# Fitting an antibody to a charged site on a tetratricopeptide repeat protein

Charged side chains are comfortable in water, and a binder that covers them must compensate for the water they lose. That is the problem posed by this tetratricopeptide repeat protein from Acidobacteriota, where helices bearing glutamates, arginines and a few nonpolar residues lead into an acidic tail.

Target sequence: MATSRIDAFKQMLSGDPDNANVRFGLANEYLKAEQYQEAVEELERYLQLADDEGAAYGMLARALEQLGQRSRAREAYEQGITAAEAHNHPTMAGEYRMTLETEYED

Starting antibody Fv: VH: QVQLVQSGAEVKKPGASVKVSCKASGYTFTDLSFNWMRQAPGQGLEWMGWISQKIRSIKYADKFQGRVTFTLDTSISTAYMELSRLRSDDTAVYYCARKGDDDDKGKAYWGQGTLVTVSS VL: DVVMTQSPLSLPVTLGQPASISCRSSQSILNKFGYTFLHWYLQKPGQSPQLLIYKVSNRASGVPDRFSGSGSGTDFTLKISRVEAEDVGVYYCMQKLFGLRTFGQGTKLEIK

Modelled complex:
């Protein structure tokens, strides 16, 4: 069952709830399982715990798009631009910028 | 309430440049984005491009690429459009415009327009 | 580039009668998320354009319910159920696809 990996990560968190790497891993498993609401919750917790360089904001934005939550997705892309630029990832920032320019109202 | 107030009419000779200003009032300085349009006498609207402070992006319509420059002065909430190497067919009313915030659904704001006349 | 073609270009209407304006795009303007950024503007004589309809069918703030928009893909329509004197002006559709915007040629509505 796909839930065995999810259950394993959840058990690891019960003993170490502020483990950012485990929350990120759990979020990835939720994304693979197309459990977008759960993925969003874990990504948001991960972003509170880690100085992400931009990639998790893109994952968050795409999950929020799947949930039809455009305002939150726009904000996640904007935060992703900021994080990517702060960590010298201009290609990543450019990808998020292009998505906002082409797919969102201005 | 939000207002966009543009600079006054200009008369220019061919080959010169013009810089039109657009001052936003009644709005926060941190969310400055603007579209620029023009309208030749008796003609329809034409999109020239767009600038966004928030995502630090500028886009020019292909027709104006290389002749137009958009800038912002965030300290006075003012957008600028500069068009260079003017020709007689650049005679038009130039408009700045922006939409409302996501919470201001269904609102758009246009400046009063700036007539630029290019004649020898 | 996406070309927006309006018809008619000139629309004389009797007060109180309905009016219909067509806007056709040279390609589908449906984006990858299923949204269509197709807007309608009215430019009254001597004024700047004002937003009437956004995203095909949503009325802008303060716009009377006698205005409605519809359409999908490449074919879009603005309807006025009963034309009033204040509706005189030039109507434009505008689309956004891939971050680029284009206007239709405009439809001049006049009272006959």
């Amino acid at each position: 069952m796909a839930t065995s990996r999810i259950d394993a990560f959840k058990q690891m968190l019960s003993g170490d709830p502020d483990n950012a790497n485990v929350r990120f891993g759990l979020a990835n498993e939720y994304l693979k399982a197309e459990q977008y609401q759960e993925a969003v919750e874990e990504l948001e917790r991960y972003l509170q715990l880690a100085d992400d360089e931009g990639a998790a904001y893109g994952m968050l934005a795409r999950a929020l798009e799947q949930l039809g939550q455009r305002s939150r997705a726009r904000e996640a892309y904007e935060q992703g631009i900021t994080a990517a630029e702060a960590h010298n990832h201009p290609t990543m920032a450019g990808e998020y910028r292009m998505t906002l320019e082409t797919e969102y109202e201005d | 309430q939000v207002q966009l107030v543009q600079s006054g009419a200009e008369v220019k000779k061919p080959g010169a440049s013009v810089k039109v200003s657009c001052k936003a009032s009644g709005y926060t300085f941190t969310d400055l984005s603007f579209n620029w349009m023009r309208q030749a006498p008796g003609q329809g609207l034409e999109w020239m491009g767009w600038i966004s402070q928030k995502i630090r992006s500028i886009k020019y319509a292909d027709k104006f690429q290389g002749r137009v420059t958009f800038t912002l002065d965030t300290s006075i909430s003012t957008a600028y459009m500069e068009l260079s190497r003017l020709r007689s067919d650049d005679t038009a009313v130039y408009y700045c415009a922006r939409k409302g915030d996501d919470d201001d659904k269904g609102k758009a704001y246009w400046g009063q327009g700036t007539l630029v006349t290019v004649s020898s | 580039d996406v070309v927006m073609t309006q018809s008619p270009l000139s629309l004389p209407v009797t007060l109180g009668q309905p009016a219909s304006i067509s806007c056709r795009s040279s390609q589908s303007i449906l984006n990858k998320f299923g949204y269509t950024f197709l807007h309608w503007y009215l430019q009254k004589p001597g004024q700047s354009p004002q937003l009437l309809i956004y995203k095909v069918s949503n009325r802008a703030s303060g716009v009377p319910d006698r205005f409605s928009g519809s359409g999908s893909g490449t074919d879009f329509t603005l309807k006025i159920s009963r034309v009033e004197a204040e509706d005189v002006g030039v109507y434009y559709c505008m689309q956004k696809l891939f971050g680029l915007r284009t206007f239709g040629q405009g439809t001049k509505l006049e009272i006959k």

All structures and binding effects here are computed, not measured. Numbering runs sequentially along each chain. Binder residues are labelled heavy or light, and all others belong to the target. Each step modifies the baseline, the best design so far, and only improvements are carried forward.

## Step 1: light N31E

Problem: Explain what light N31E, in CDR-L1, does to binding.

Solution: It leaves predicted binding about the same, so the baseline stays. Light Asn31 hydrogen-bonds to Glu103, whereas glutamate sets a like charge beside it. The light Phe33 contact with Glu103 and the heavy Asp102 salt bridge to Arg74 also disappear. The contacts do not explain why this is tolerated.

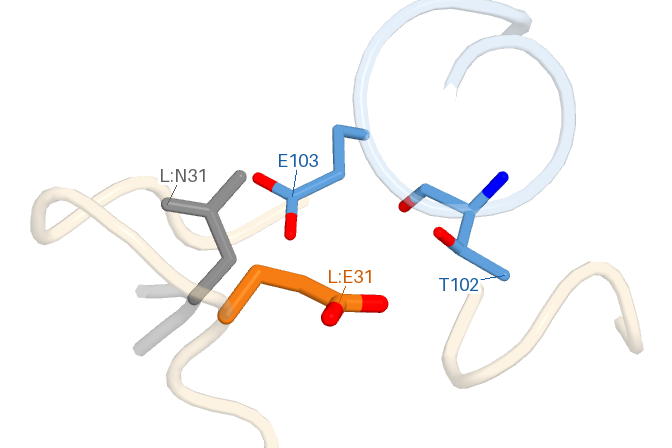
Light N31E beside Thr102 and Glu103, with the old side chain gray, the new one orange and target residues blue. Only one of the repeated predictions is pictured each time, with dashes for its possible hydrogen bonds; the discussion ignores those that don't recur across predictions.

## Step 2: heavy I55E

Problem: Does heavy I55E, in CDR-H2, weaken the interaction?

Solution: Yes, it is predicted to weaken it greatly, and the change is dropped. Heavy Ile55 rests against Ile81 and Leu100, with a backbone hydrogen bond to Arg97. The variant cannot be placed reliably, probably because a carboxylate is costly to bury against this nonpolar patch.

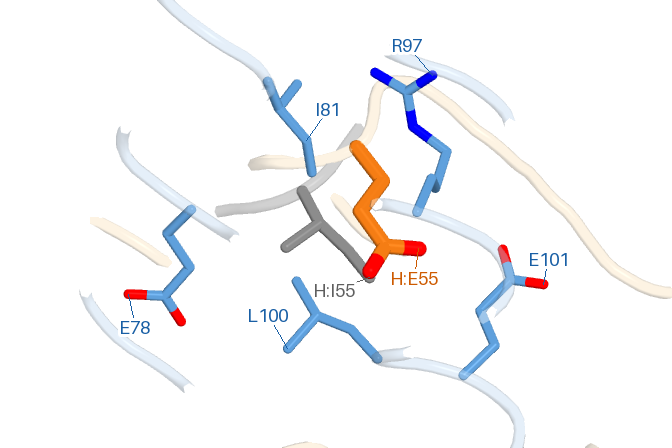
Heavy I55E, laid onto the baseline's pose, near Ile81, Arg97 and Leu100.

## Step 3: light F98N

Problem: Is binding enhanced by light F98N, in CDR-L3?

Solution: No, predicted binding is essentially unaltered, and the baseline stands. Both side chains only graze Thr102, suggesting that the ring contributes little. Elsewhere, light His39 gains a hydrogen bond to Glu105, while heavy Asp102 loses its salt bridge to Arg74.

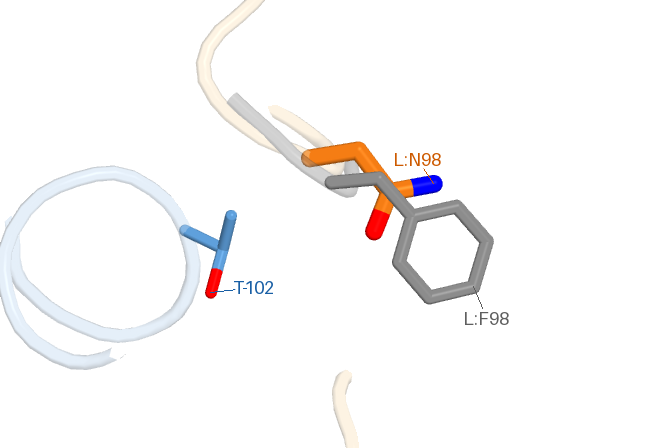
Light F98N beside Thr102.

## Step 4: light F98Y and G99R

Problem: Do light F98Y and G99R, both in CDR-L3, compromise recognition of the target?

Solution: Yes, predicted recognition is compromised, and neither is kept. Light Phe98 lightly brushes Thr102, as light Gly99 does Glu101 and Thr102, but the variant's placement is uncertain. Arginine may crowd a space suited to glycine, though neither change is tested alone.

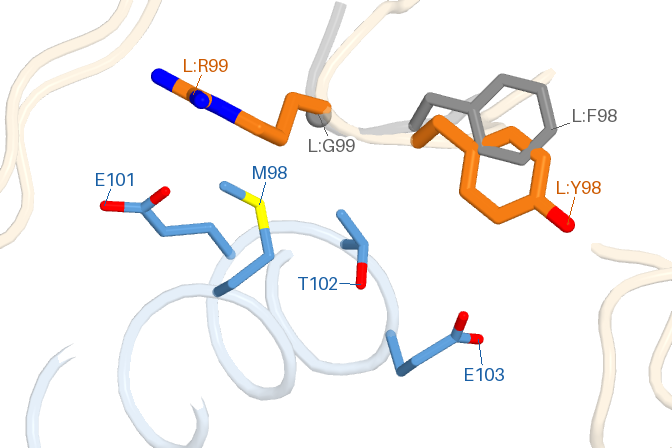
Light F98Y and G99R near Met98, Glu101, Thr102 and Glu103.

## Step 5: light H39F and F98Y

Problem: Would you expect light H39F, in CDR-L1, together with light F98Y to destabilise the complex?

Solution: Yes, severe destabilisation is predicted, and both are discarded. Light His39 has no consistent target contact and light Phe98 only a marginal one, so the old contacts do not explain this, and no dependable new structure emerges. Losing histidine's polarity may matter, but the two effects cannot be separated.

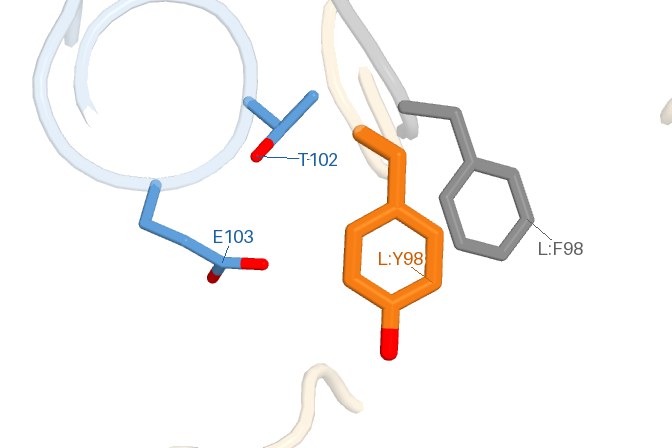
Light F98Y beside Thr102 and Glu103.

## Step 6: heavy K54V

Problem: Is binding impaired by heavy K54V, in CDR-H2?

Solution: Yes, predicted binding is impaired, so lysine stays. Heavy Lys54 lies against Glu78 and forms a salt bridge with it. Short, uncharged valine cannot supply that pairing, which may explain why the variant has no clear binding position.

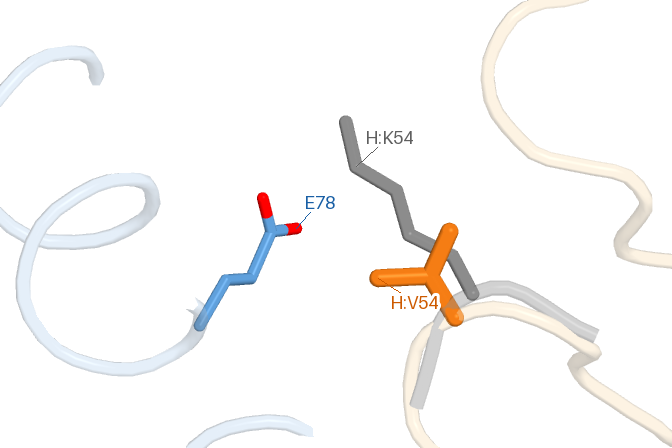
Heavy K54V beside Glu78.

## Step 7: light F33H

Problem: Explain what light F33H, in CDR-L1, does to binding.

Solution: It impairs predicted binding and is set aside. Light Phe33 leans on Glu65 and Glu103. The smaller, more polar histidine may cover their side chains less well in this baseline, although the variant's structure is too uncertain to tell.

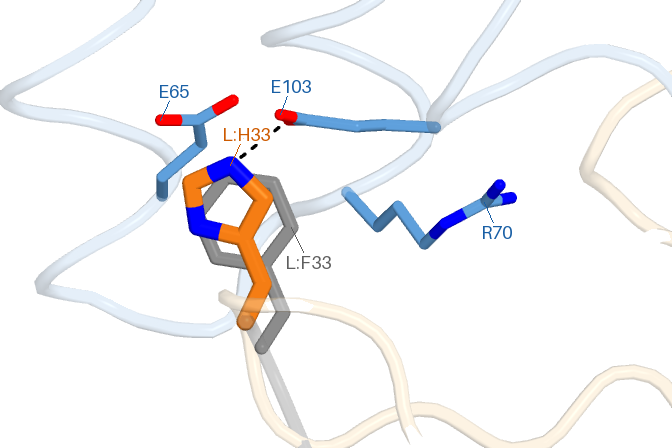
Light F33H near Glu65, Arg70 and Glu103.

## Step 8: heavy K99R

Problem: Does heavy K99R, in CDR-H3, weaken the interaction?

Solution: No, the modelled interaction tightens, and this becomes the baseline. Heavy Lys99 touches Glu105 and Asp106 without a salt bridge. Arginine keeps the Asp106 contact and forms one there, plausibly because its longer reach and broad guanidinium group meet the carboxylate better. Heavy Asp102 also gains packing against Arg74.

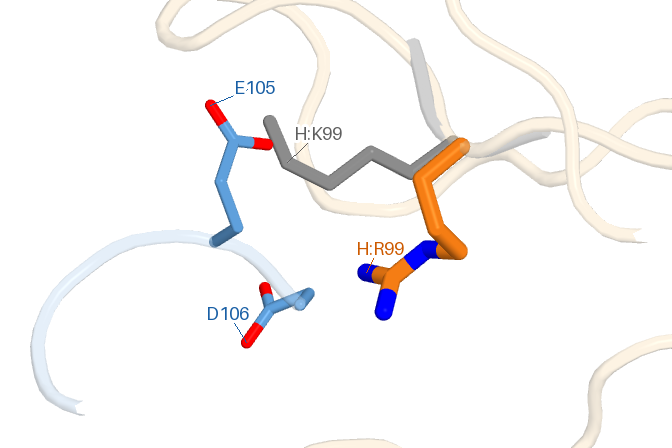
Heavy K99R beside Glu105 and Asp106.

## Step 9: light F37M

Problem: Is binding enhanced by light F37M, in CDR-L1?

Solution: No, predicted binding is diminished, and the baseline holds. Light Phe37 contacts Glu103 and Asp106, while methionine meets Tyr104 and Glu105. Light Asn31 and light Phe33 gain contacts, but heavy Asp102 loses its packing against Arg74. Flexible methionine may support the tail less firmly, though these mixed contacts do not settle the cause.

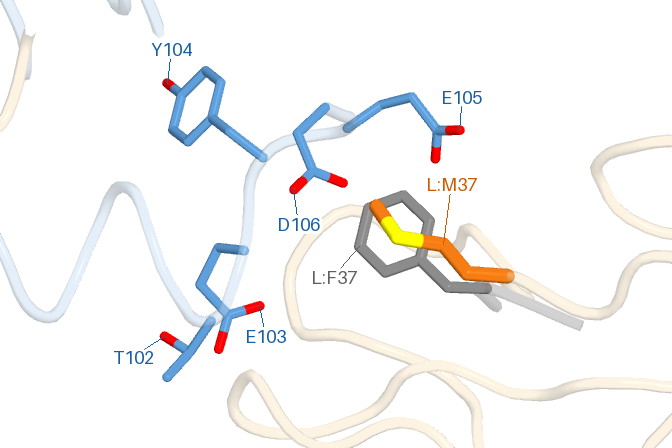
Light F37M beside target residues Thr102 through Asp106.

## Step 10: light K96F

Problem: Does light K96F, in CDR-L3, compromise recognition of the target?

Solution: No, predicted recognition improves, giving a new baseline. Light Lys96 touches Glu105 and hydrogen-bonds to the backbone of Glu101 and Glu105. Phenylalanine instead nestles against Thr102, Tyr104 and Glu105. Light Phe37 loses its Glu103 contact, but light His39 now hydrogen-bonds to Glu105, and heavy Asn35 to the Asp106 backbone. The ring probably offers a better surface while other residues satisfy the tail's polar groups.

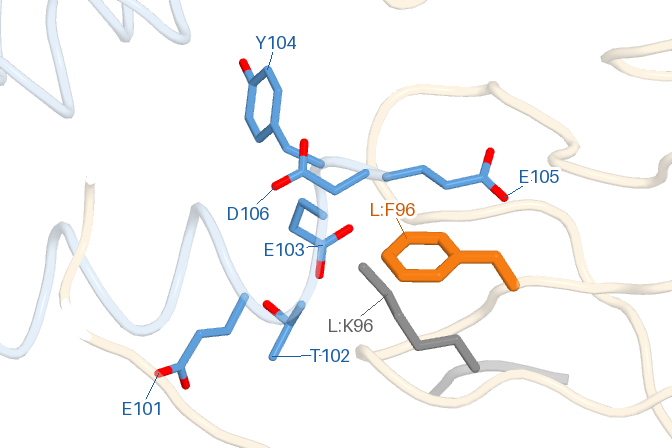
Light K96F beside target residues Glu101 through Asp106.

## Step 11: light F33H

Problem: Would you expect light F33H to destabilise the complex on the present baseline?

Solution: No, predicted stability stays about the same, and the change is not adopted. Histidine trades packing against Glu65 and Glu103 for a hydrogen bond to Glu103. Light Lys32 gains a salt bridge to Glu103, while light Phe98 loses a backbone hydrogen bond with Thr102. The contrast with step 7 suggests that this position's needs depend on the surrounding interface.

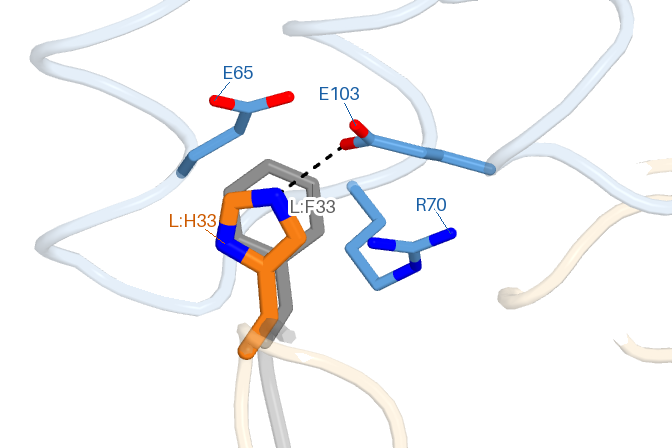
Light F33H with Glu65, Arg70 and Glu103.

## Step 12: heavy S52K

Problem: Is binding impaired by heavy S52K, in CDR-H2?

Solution: Not at all; predicted binding is enhanced, and lysine joins the baseline. Heavy Ser52 scarcely reaches Asp106. Lysine lies against it, forms a salt bridge with it, and hydrogen-bonds to the backbone of Leu100 and Tyr104. Packing shifts nearby, with heavy Ser33 replacing heavy Trp50 against Asp106. The gains apparently outweigh the like charge of nearby Arg74 and a lost backbone bond between light Phe98 and Thr102.

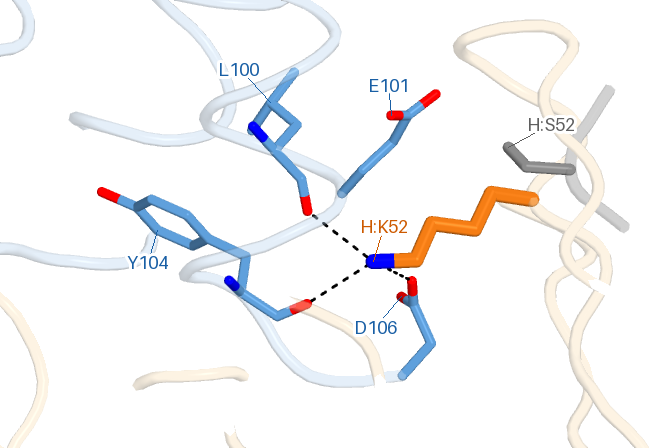
Heavy S52K near Leu100, Glu101, Tyr104 and Asp106.

## Step 13: light F96K

Problem: Explain what light F96K, which restores the starting residue, does to binding.

Solution: It impairs predicted binding, so phenylalanine stays. Lysine forms a salt bridge with Asp106 and hydrogen bonds to the Glu101 and Tyr104 backbone. However, the ring's packing along Thr102 through Glu105 disappears, as does the heavy Lys52 bond to Leu100. As in step 10, broad packing seems worth more here than charge.

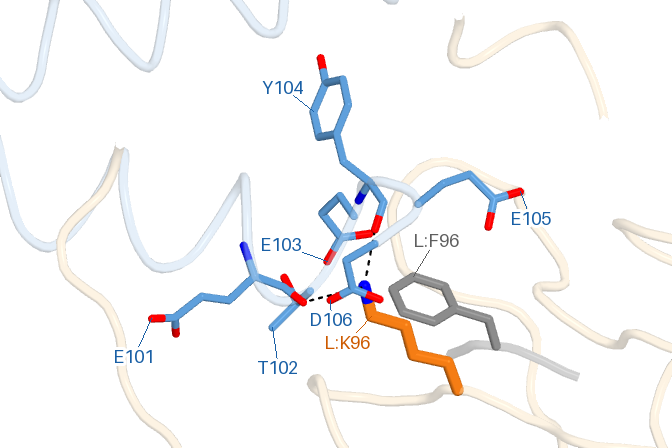
Light F96K beside target residues Glu101 through Asp106.

## Step 14: heavy R56T

Problem: Does heavy R56T, in CDR-H2, weaken the interaction?

Solution: No, the modelled interaction is essentially unaffected, and arginine remains. Heavy Arg56 forms a salt bridge with Glu85 but sits near the positive Arg97. Threonine merely skims Arg97, so the lost attraction and relieved repulsion may cancel.

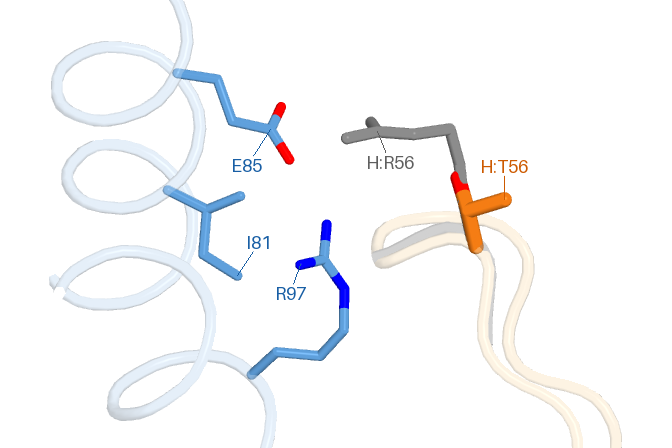
Heavy R56T near Ile81, Glu85 and Arg97.

## Step 15: light F37L and F98N

Problem: Is binding enhanced by combining light F37L and F98N?

Solution: Yes, predicted binding is enhanced, and both enter the baseline. Light Leu37 preserves the ring's contact with Glu105 using a smaller, branched side chain. Light Asn98 forms a backbone-to-backbone hydrogen bond with Thr102, where phenylalanine makes only glancing contact. Heavy Asp102 loses its packing against Arg70. The pair may seat the target's tail better, but neither change is isolated on this baseline, and F98N alone is neutral in step 3.

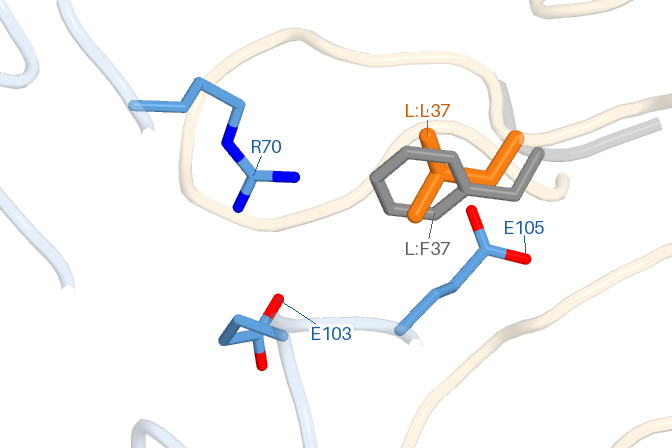
Light F37L near Arg70, Glu103 and Glu105.

## Step 16: heavy W50H

Problem: Does heavy W50H, in CDR-H2, compromise recognition of the target?

Solution: Yes, predicted recognition suffers, and tryptophan is retained. Heavy Trp50 presses against Glu101, which histidine hardly reaches. The large indole probably provides contact surface that a single small ring cannot.

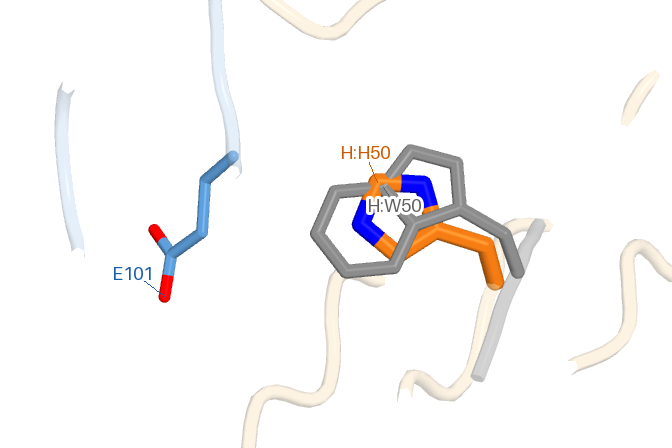
Heavy W50H beside Glu101.

## What this target wants from a binder

The best design, from step 15, carries heavy S52K and K99R with light F37L, K96F and F98N. It is predicted to bind far better than the start, through a confidently modelled interface.

Final sequence: VH: QVQLVQSGAEVKKPGASVKVSCKASGYTFTDLSFNWMRQAPGQGLEWMGWIKQKIRSIKYADKFQGRVTFTLDTSISTAYMELSRLRSDDTAVYYCARRGDDDDKGKAYWGQGTLVTVSS VL: DVVMTQSPLSLPVTLGQPASISCRSSQSILNKFGYTLLHWYLQKPGQSPQLLIYKVSNRASGVPDRFSGSGSGTDFTLKISRVEAEDVGVYYCMQFLNGLRTFGQGTKLEIK

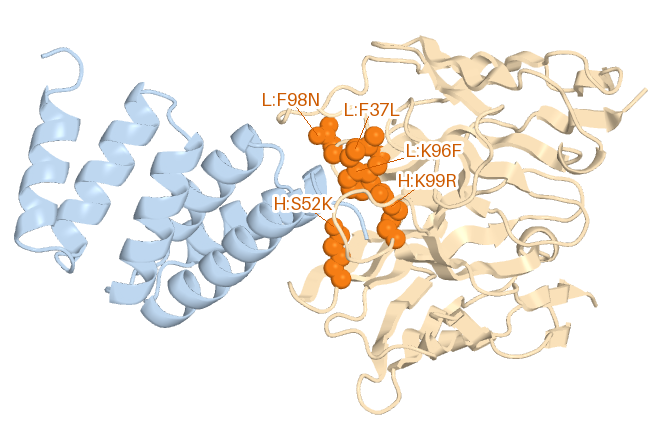
The final complex, with the target pale blue, the binder pale orange and side chains that differ from the start as orange spheres.

The predictions favor long, positive side chains where they reach carboxylates: heavy Lys52 and heavy Arg99 at the Glu105–Asp106 tail, and heavy Lys54 at Glu78. They also favor nonpolar surface, with heavy Ile55 against Ile81 and Leu100, heavy Trp50 against Glu101, and light Phe96 along Thr102 through Glu105. Light His39 supplies a hydrogen bond to Glu105, and light Leu37 and light Asn98 are favored as a pair.

Light Asn31 and heavy Arg56 tolerate the replacements tried, while tolerance at light Phe33 depends on context. The predictions argue against an acid at heavy 55, valine at heavy 54, a small ring at heavy 50, methionine at light 37, and both pairings containing light F98Y. They also caution against adding positive charge simply because the site is acidic: at light 96, an aromatic ring is favored even over a lysine that forms a salt bridge.